Client: The site on this STAS domain-containing protein from Marinilabiliaceae mixes greasy side chains with polar and positively charged ones. How does a minibinder cover the first kind without stranding the second?

Target sequence: MDTAFSVDVKHDKNQSKILISGELIINHICKIRESILDAVDFSNNLDIRITNPSSLDVTFIQLMSSVKKSFENKGKECTIEGMFSEEIHGLISNAGFNNLFKL

Starting 83-residue binder: MSKKEEFVAKFLDVWLDYYKFSGDDSTETATQMKKSLKIAMKKYGVTKEEFLEIIEKMKKEAKDEPEKKFLEKMEEYVKEVFD

The two are predicted to dock like this:
Amino acid sequence: MDTAFSVDVKHDKNQSKILISGELIINHICKIRESILDAVDFSNNLDIRITNPSSLDVTFIQLMSSVKKSFENKGKECTIEGMFSEEIHGLISNAGFNNLFKL
Amino acid sequence: MSKKEEFVAKFLDVWLDYYKFSGDDSTETATQMKKSLKIAMKKYGVTKEEFLEIIEKMKKEAKDEPEKKFLEKMEEYVKEVFD
């Protein structure tokens, strides 16, 4: 079965890393959220990298904000970065999330 | 019809998780919610009346107080966005 998105998790000594790709949209947002929550361990800082998104909407942006805030509430850091098209950069700005993603 | 209802429910569920998880009631978060709401309603062609009807239905089905308070907040935001 082909999947519309991918969530890959790697854990190092003091850092968790998540690679997210694919169709990052409302149609899959519940499963993306579940994949992240099943994989995270709030004992470590988190680095999220969005790689090769084929599509991305505002629900994914908000989900990333939710993950980041939950780590910060536990005294941990969550860094989120990606290489985004001009269209996706515009969406992030229009939704008011300019400070969410590491440049 | 059911596709619009499904969309609104999923959109609200993502924000409900944020609200329950963080308790963040800041002006910045409120602005982000309102801007995200405007973008989503425009993209999917959901009117003010349609969104409010779905919120009312969800309020009747809400299982706990945090969900009810969140839905009341979203109702307020929808009214502000359509000013």
């Amino acid at each position: 079965m082909d999947t519309a998105f991918s969530v890959d998790v790697k854990h190092d000594k003091n850092q968790s890393k998540i690679l997210i790709s694919g169709e990052l949209i409302i149609n899959h947002i519940c499963k993306i959220r579940e994949s992240i929550l099943d994989a995270v361990d709030f004992s470590n800082n988190l680095d999220i990298r969005i790689t090769n998104p084929s599509s991305l909407d505002v629900t994914f942006i908000q989900l990333m904000s939710s993950v980041k805030k939950s780590f910060e509430n536990k005294g941990k850091e969550c860094t989120i970065e990606g290489m985004f098209s001009e269209e996706i950069h515009g969406l992030i700005s229009n939704a008011g999330f300019n400070n969410l993603f590491k440049l | 019809m059911s596709k619009k209802e499904e969309f609104v429910a999923k959109f609200l569920d993502v924000w409900l998780d944020y609200y329950k998880f963080s308790g963040d009631d800041s002006t910045e978060t409120a602005t982000q919610m309102k801007k995200s709401l405007k973008i989503a309603m425009k993209k999917y062609g959901v009117t003010k009346e349609e969104f409010l009807e779905i919120i009312e239905k969800m309020k009747k089905e809400a299982k706990d107080e945090p969900e009810k308070k969140f839905l009341e907040k979203m109702e307020e935001y929808v009214k502000e966005v359509f000013d």

Consultant: Its first two helices lie across the site, and we can compare each step with the reference, the best design so far. All structures and outcomes here come from computation, with nothing measured at the bench.

Client: Take D13->T + Q32->N. The binder's D13 grazes the target's R33, while Q32 lies against target G96 and F97 and hydrogen-bonds to the G96 backbone.

Consultant: The pair is predicted to be severely damaging, so the starting design remains the reference. No reliable binding pose emerges, which leaves the cause unclear.

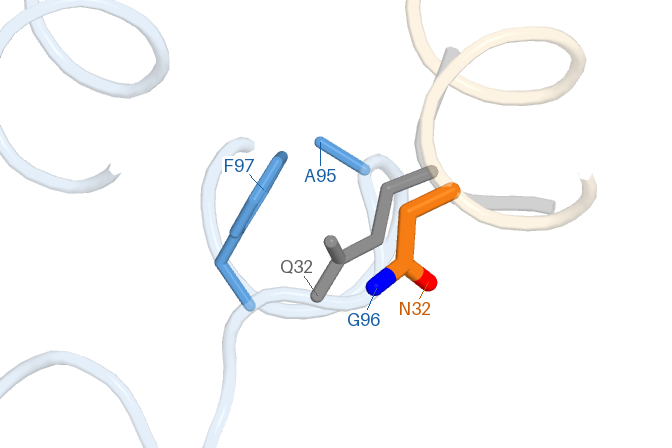
Q32->N near target A95, G96 and F97, with the old side chain gray, the new one orange and target residues blue. Here and below, any dashes link polar atoms that lie close in one sampled model; the description keeps to bonds found in a majority of the models.

Client: What about F7->N + V14->L? F7 rests on the target's I26, and V14 on its I29 and Q62.

Consultant: This ranks better and becomes the reference. N7 still meets I26, and L14 sits against target I29 and T59. The longer leucine may fill that space more fully, though the two effects cannot be separated.

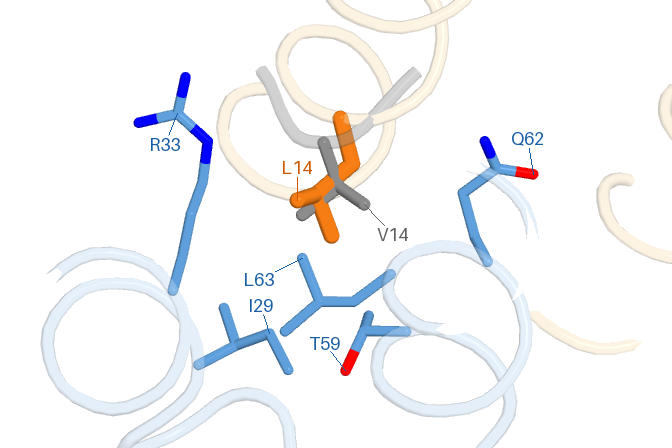
V14->L among target I29, R33, T59, Q62 and L63.

Client: And K10->I, where the lysine also leans on the target's I26?

Consultant: It is predicted to be advantageous and is carried forward. I10 keeps that contact, and binder L14 now reaches target R33. An uncharged, branched side chain probably suits the greasy I26 better than lysine does.

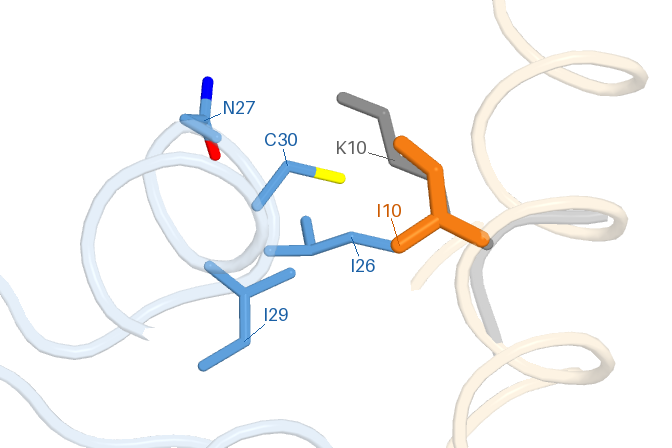
K10->I beside target I26, N27, I29 and C30.

Client: Next is F21->I + V46->L. F21 touches target S70 and N73; V46, in a loop, has no lasting target contact.

Consultant: The design ranks better, and both swaps stay. I21 lies against target K69 and makes a backbone hydrogen bond with N73, although the salt bridge from binder D24 to K69 goes. Isoleucine may fit lysine's hydrocarbon stem well, but L46, still away from the target, could contribute indirectly.

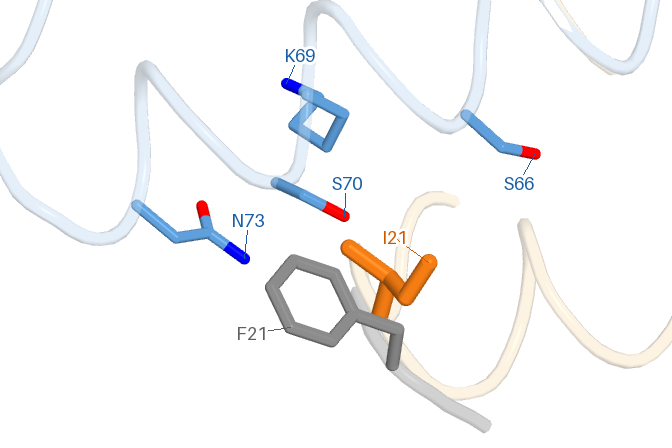
F21->I near target S66, K69, S70 and N73.

Client: How about Q32->K + S36->T? Q32 has its contacts with target G96 and F97, and S36 only brushes target V58, A95 and F97.

Consultant: Together they are predicted to be advantageous, giving a new reference. K32 keeps F97 but gives up the G96 hydrogen bond. T36 settles on V58, plausibly through its added methyl group. Binder F11 also gains packing and a backbone hydrogen bond with target Q62, and W15 reaches target S65.

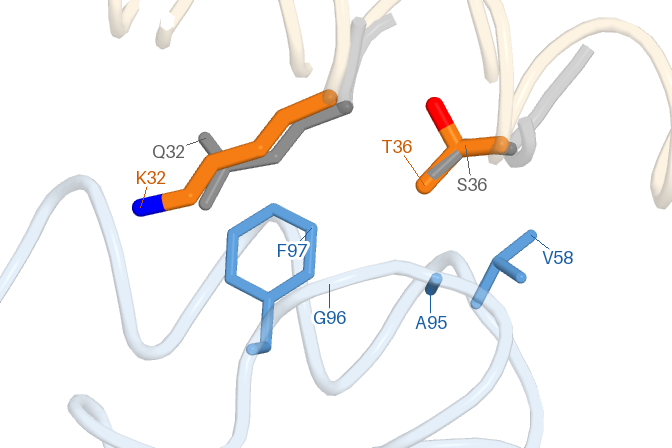
Q32->K + S36->T beside target V58, A95, G96 and F97.

Client: Then Y19->F + K35->R? Y19 makes no consistent target contact, and K35 rests on the target's A95.

Consultant: These are predicted to be tolerated, with no real gain, so the reference stands. F19 stays clear of the target and R35 meets the same alanine, leaving the interface much as it is.

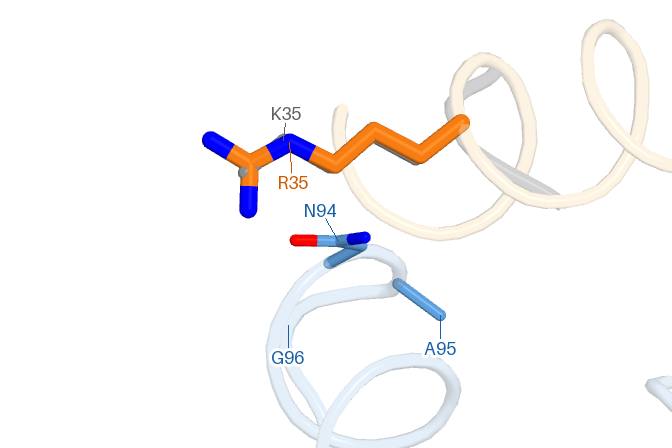
K35->R next to target N94, A95 and G96.

Client: Consider T36->Y + A40->I. T36 sits on the target's V58, which A40 just skims.

Consultant: That ranks far worse and is dropped. Both new residues touch V58, and Y36 also reaches target A95 and F97, but binder F11 loses target Q62 and W15 loses S65. The extra bulk on the second helix may lever the first out of position.

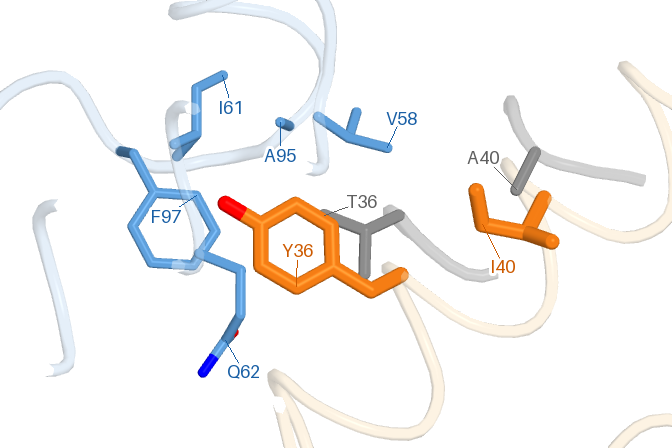
T36->Y + A40->I among target V58, Q62, A95 and F97.

Client: What happens with I21->V + K32->R? I21 now contacts target S66, K69 and N73, and K32 lies on target F97.

Consultant: The reference holds, as this ranks worse. V21 keeps K69 and N73 but trades S66 for S70, while R32 hydrogen-bonds to the target's G96 backbone. Binder F11 leaves target V58, and W15 leaves S65. Valine may be a little short, though either swap could be responsible.

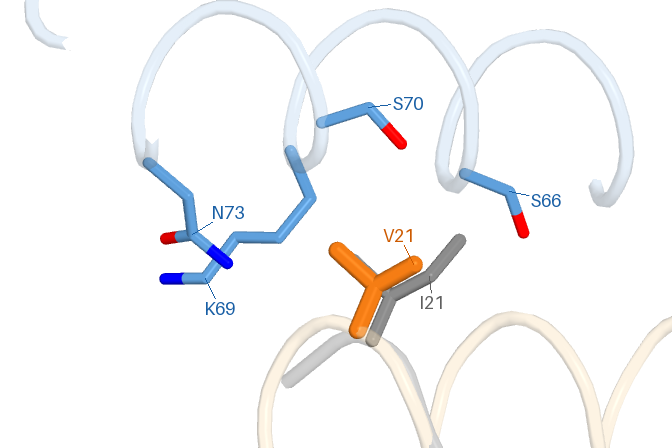
I21->V near target S66, K69, S70 and N73.

Client: And K3->E + S22->T + P66->E? Of those binder residues, only S22 steadily touches the target, at K69.

Consultant: The trio is predicted to be damaging and is set aside. T22 keeps K69 and neither glutamate engages the target. Binder W15 loses target S65, but the contacts offer no clear explanation.

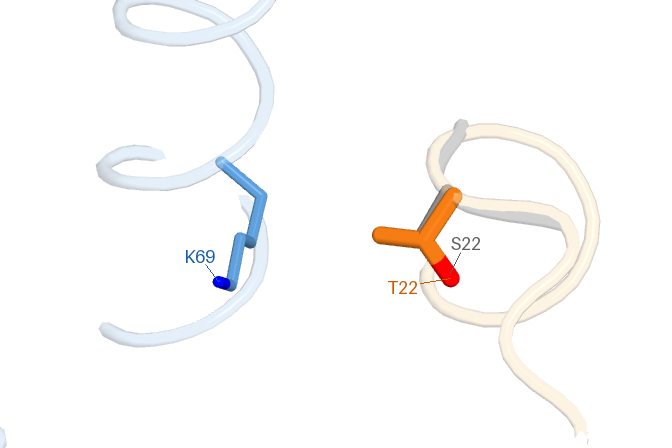
S22->T beside target K69.

Client: Suppose F11->R + Y18->W. F11 covers target V58 and Q62, and Y18 lies along target S65 and K69.

Consultant: It ranks far worse, so neither is kept. Neither new residue holds a target contact, and binder L14, W15 and Y44 each lose one. A charge facing the greasy V58, an oversized ring at 18, or both may unseat the helix.

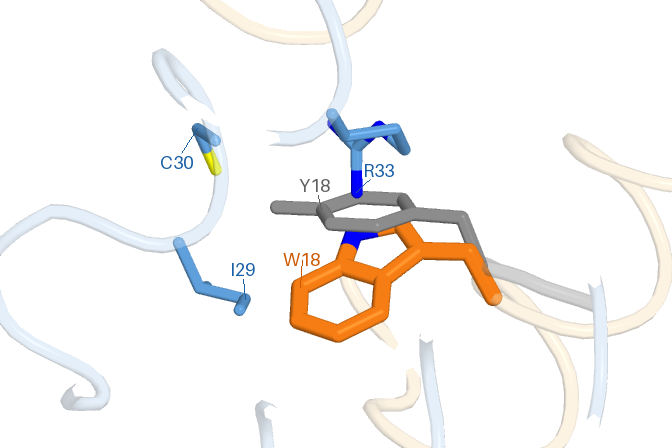
Y18->W, with the old binder laid onto the new pose, and target I29, C30 and R33.

Client: What about K35->R alone, at the contact with target A95?

Consultant: It ranks about level, and the reference keeps its lysine. Arginine meets A95 too, presumably because either long stem can cover an alanine.

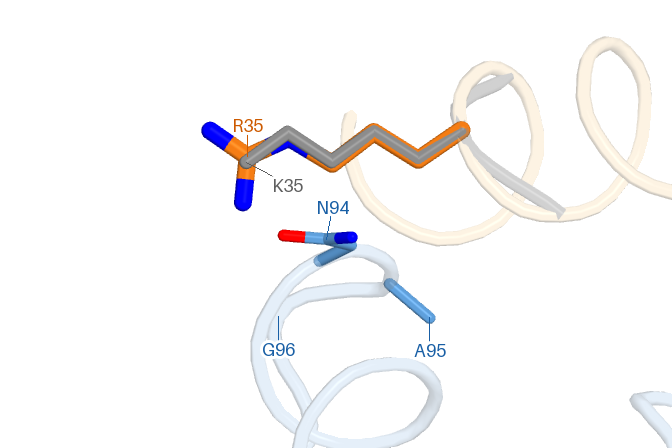
K35->R by target N94, A95 and G96.

Client: Now W15->Q + S22->D + I39->Y. On the target, W15 spans Q62, S65 and F97, S22 touches K69, and I39 meets V58, L91 and A95.

Consultant: This is predicted to be heavily damaging and goes no further. D22 forms a salt bridge with K69, but Q15 retains only Q62, Y39 loses A95, and binder F11 comes away from V58 and Q62. One new ion pair apparently cannot offset the disturbed hydrophobic packing.

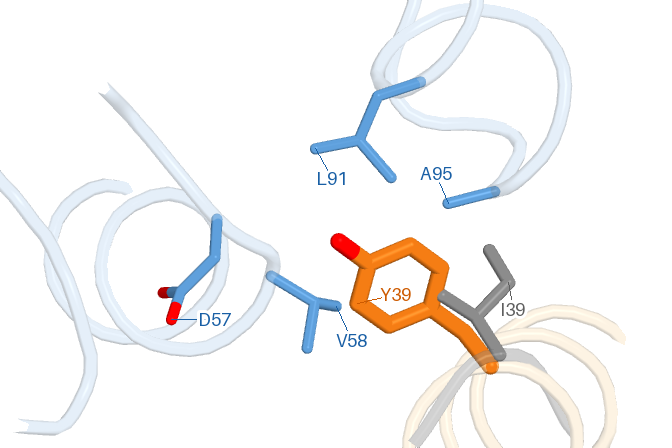
I39->Y near target D57, V58, L91 and A95.

Client: How does W15->L + I21->H fare? W15 has those same partners, and I21 has target S66, K69 and N73.

Consultant: It ranks far worse and is discarded. L15 touches only Q62, H21 only K69, and binder F11 loses Q62. Like glutamine, leucine misses F97, which suggests that tryptophan's reach matters, though neither replacement comes alone.

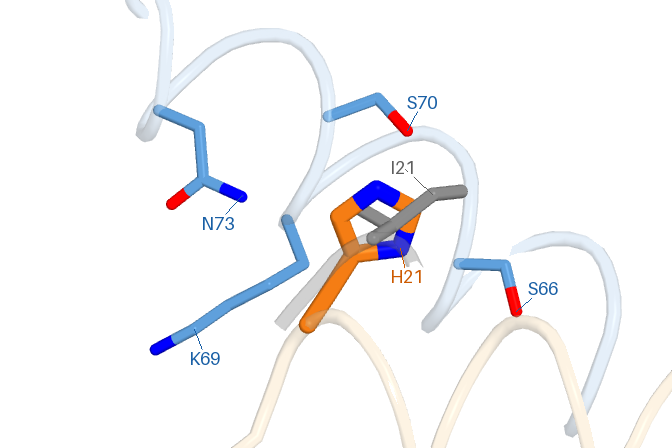
I21->H beside target S66, K69, S70 and N73.

Client: And L14->M + I21->Q? L14 nestles among target I29, T59 and Q62, with I21 placed as before.

Consultant: The pair is predicted to be strongly damaging, leaving the reference unchanged. M14 loses T59 while reaching target R33 and L63. Q21 hydrogen-bonds to target S70 and keeps its N73 backbone bond, but leaves S66 and K69. Flexible side chains may fit here less snugly than branched hydrophobic ones.

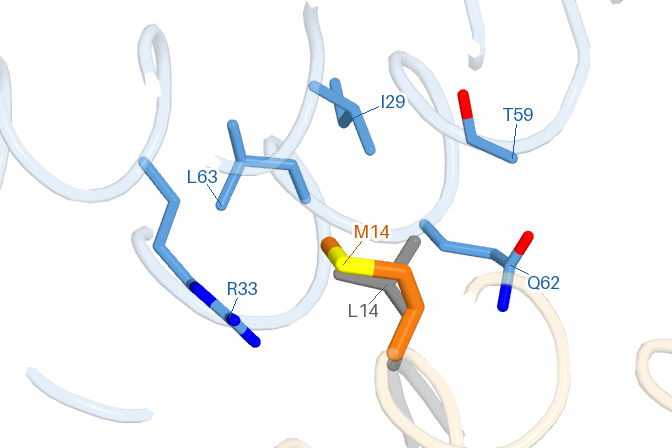
L14->M among target I29, R33, T59, Q62 and L63.

Client: Take I10->R + Y44->F. I10 covers target I26 and C30, and Y44 also touches I26.

Consultant: This ranks far worse and is not adopted. Both keep those contacts, and R10 adds hydrogen bonds to the backbone of target I26 and N27, yet binder W15, I21 and T36 each lose a partner. A charge at 10 may be unwelcome, as the lysine comparison suggests, but the missing tyrosine hydroxyl could also matter.

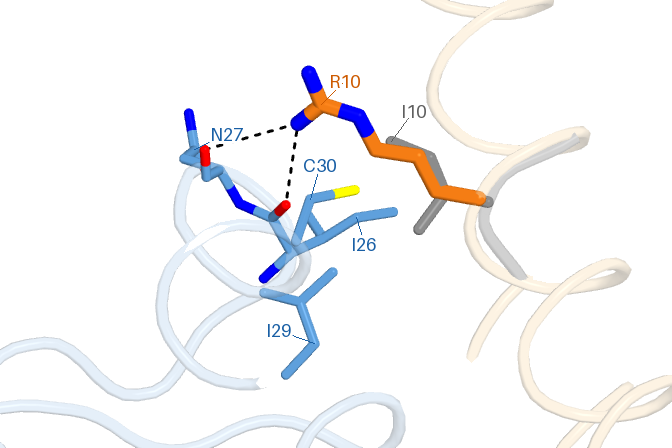
I10->R near target I26, N27, I29 and C30.

Client: What of D17->E + Y18->F? D17 forms a salt bridge with target R33, and Y18 lies on target S65 and K69.

Consultant: The result ranks worse, so the reference stays. Both positions keep their partners, while binder W15 loses target S65 and I21 loses S66. Tyrosine's hydroxyl may suit these polar surroundings, but the contacts do not settle it.

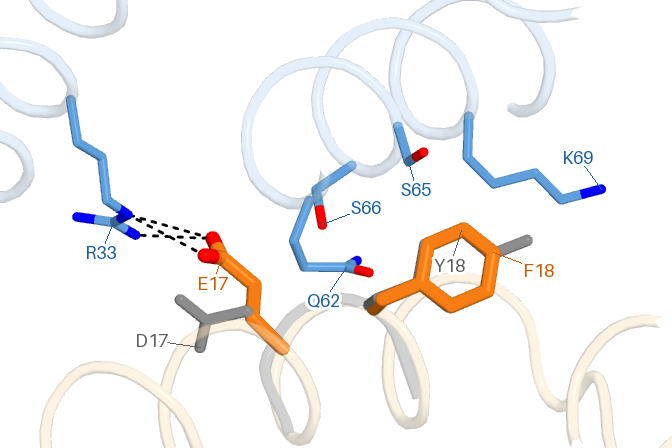
D17->E + Y18->F with target R33, Q62, S65, S66 and K69.

Client: And D17->E + E50->H + E53->K? D17 pairs with target R33; the other two, on the third helix, have no steady target contact.

Consultant: This is predicted to be advantageous, and all three enter the reference. E17 keeps the salt bridge, binder I39 gains target N94, and W15 loses S65. H50 and K53 stay off the target, so the source of the gain is unclear. It does make Y18->F the likelier liability in the previous step.

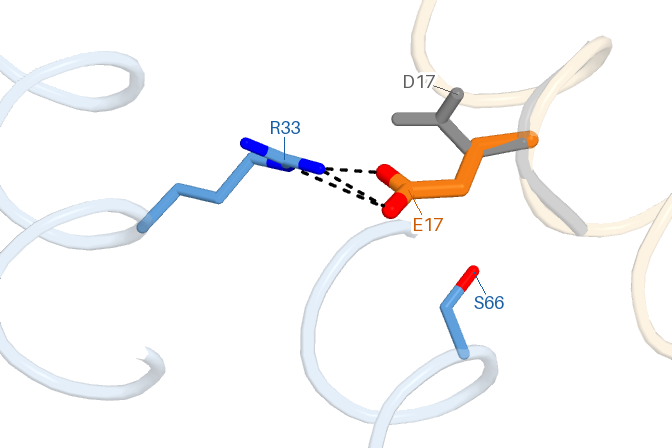
D17->E near target R33 and S66.

Client: Then K32->R + K35->R, where the lysines rest on target F97 and A95, respectively?

Consultant: They are predicted to be tolerated without benefit, and the lysines stay. Both contacts persist and R32 adds hydrogen bonds to target N99 and the G96 backbone, while binder F11 loses V58. Those bonds may merely replace bonds to water. This also points toward I21->V as the cost in the earlier pairing with K32->R.

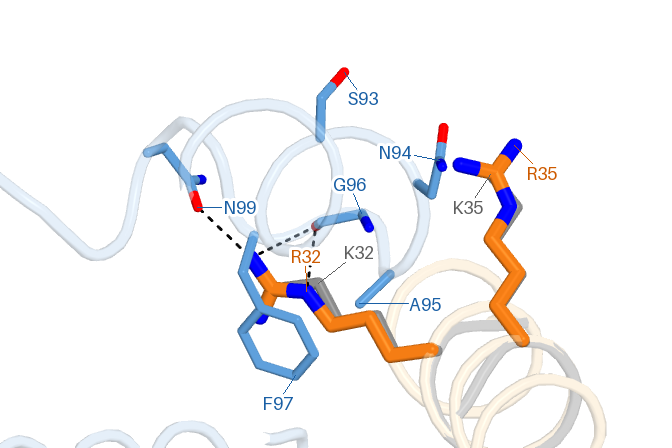
K32->R + K35->R along target N94, A95, G96, F97 and N99.

Client: Which design comes out best overall?

Consultant: The one carrying F7->N + K10->I + V14->L + D17->E + F21->I + Q32->K + S36->T + V46->L + E50->H + E53->K. It ranks far better than the start, with a confidently predicted interface.

Final sequence: MSKKEENVAIFLDLWLEYYKISGDDSTETATKMKKTLKIAMKKYGLTKEHFLKIIEKMKKEAKDEPEKKFLEKMEEYVKEVFD

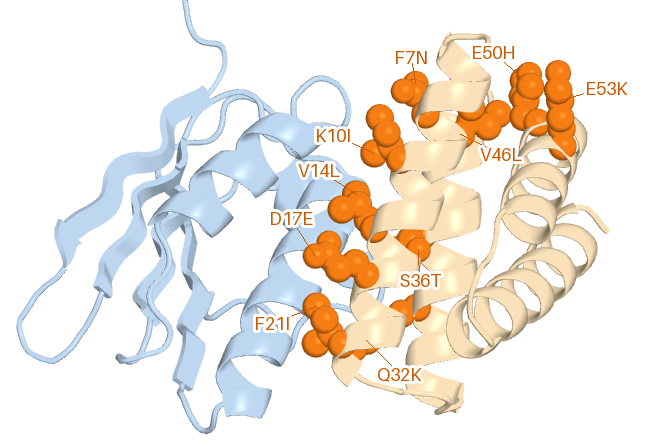
The whole final complex, with the target pale blue, the binder pale orange and side chains that differ from the start as orange spheres.

Client: So what does this target want from a binder?

Consultant: The predictions favor branched hydrophobic residues along the first helix: I10 on target I26 and C30, L14 on I29 and T59, and I21 on S66 and K69. They favor keeping the aromatics, with F11 on target V58 and Q62, W15 reaching F97 and Y18 along S65 and K69, plus an acid at 17 facing R33.

On the second helix, they favor a small T36 and an aliphatic I39 around target V58, and keeping Y44 by target I26 and D57. Lysine or arginine serves at 32 and 35.

Most swaps come in groups, so individual preferences are inferences. Still, the predictions argue against charge at 10 or 11, shrinking W15, polar residues at 21, crowding V58, and giving up close packing for an extra hydrogen bond or salt bridge.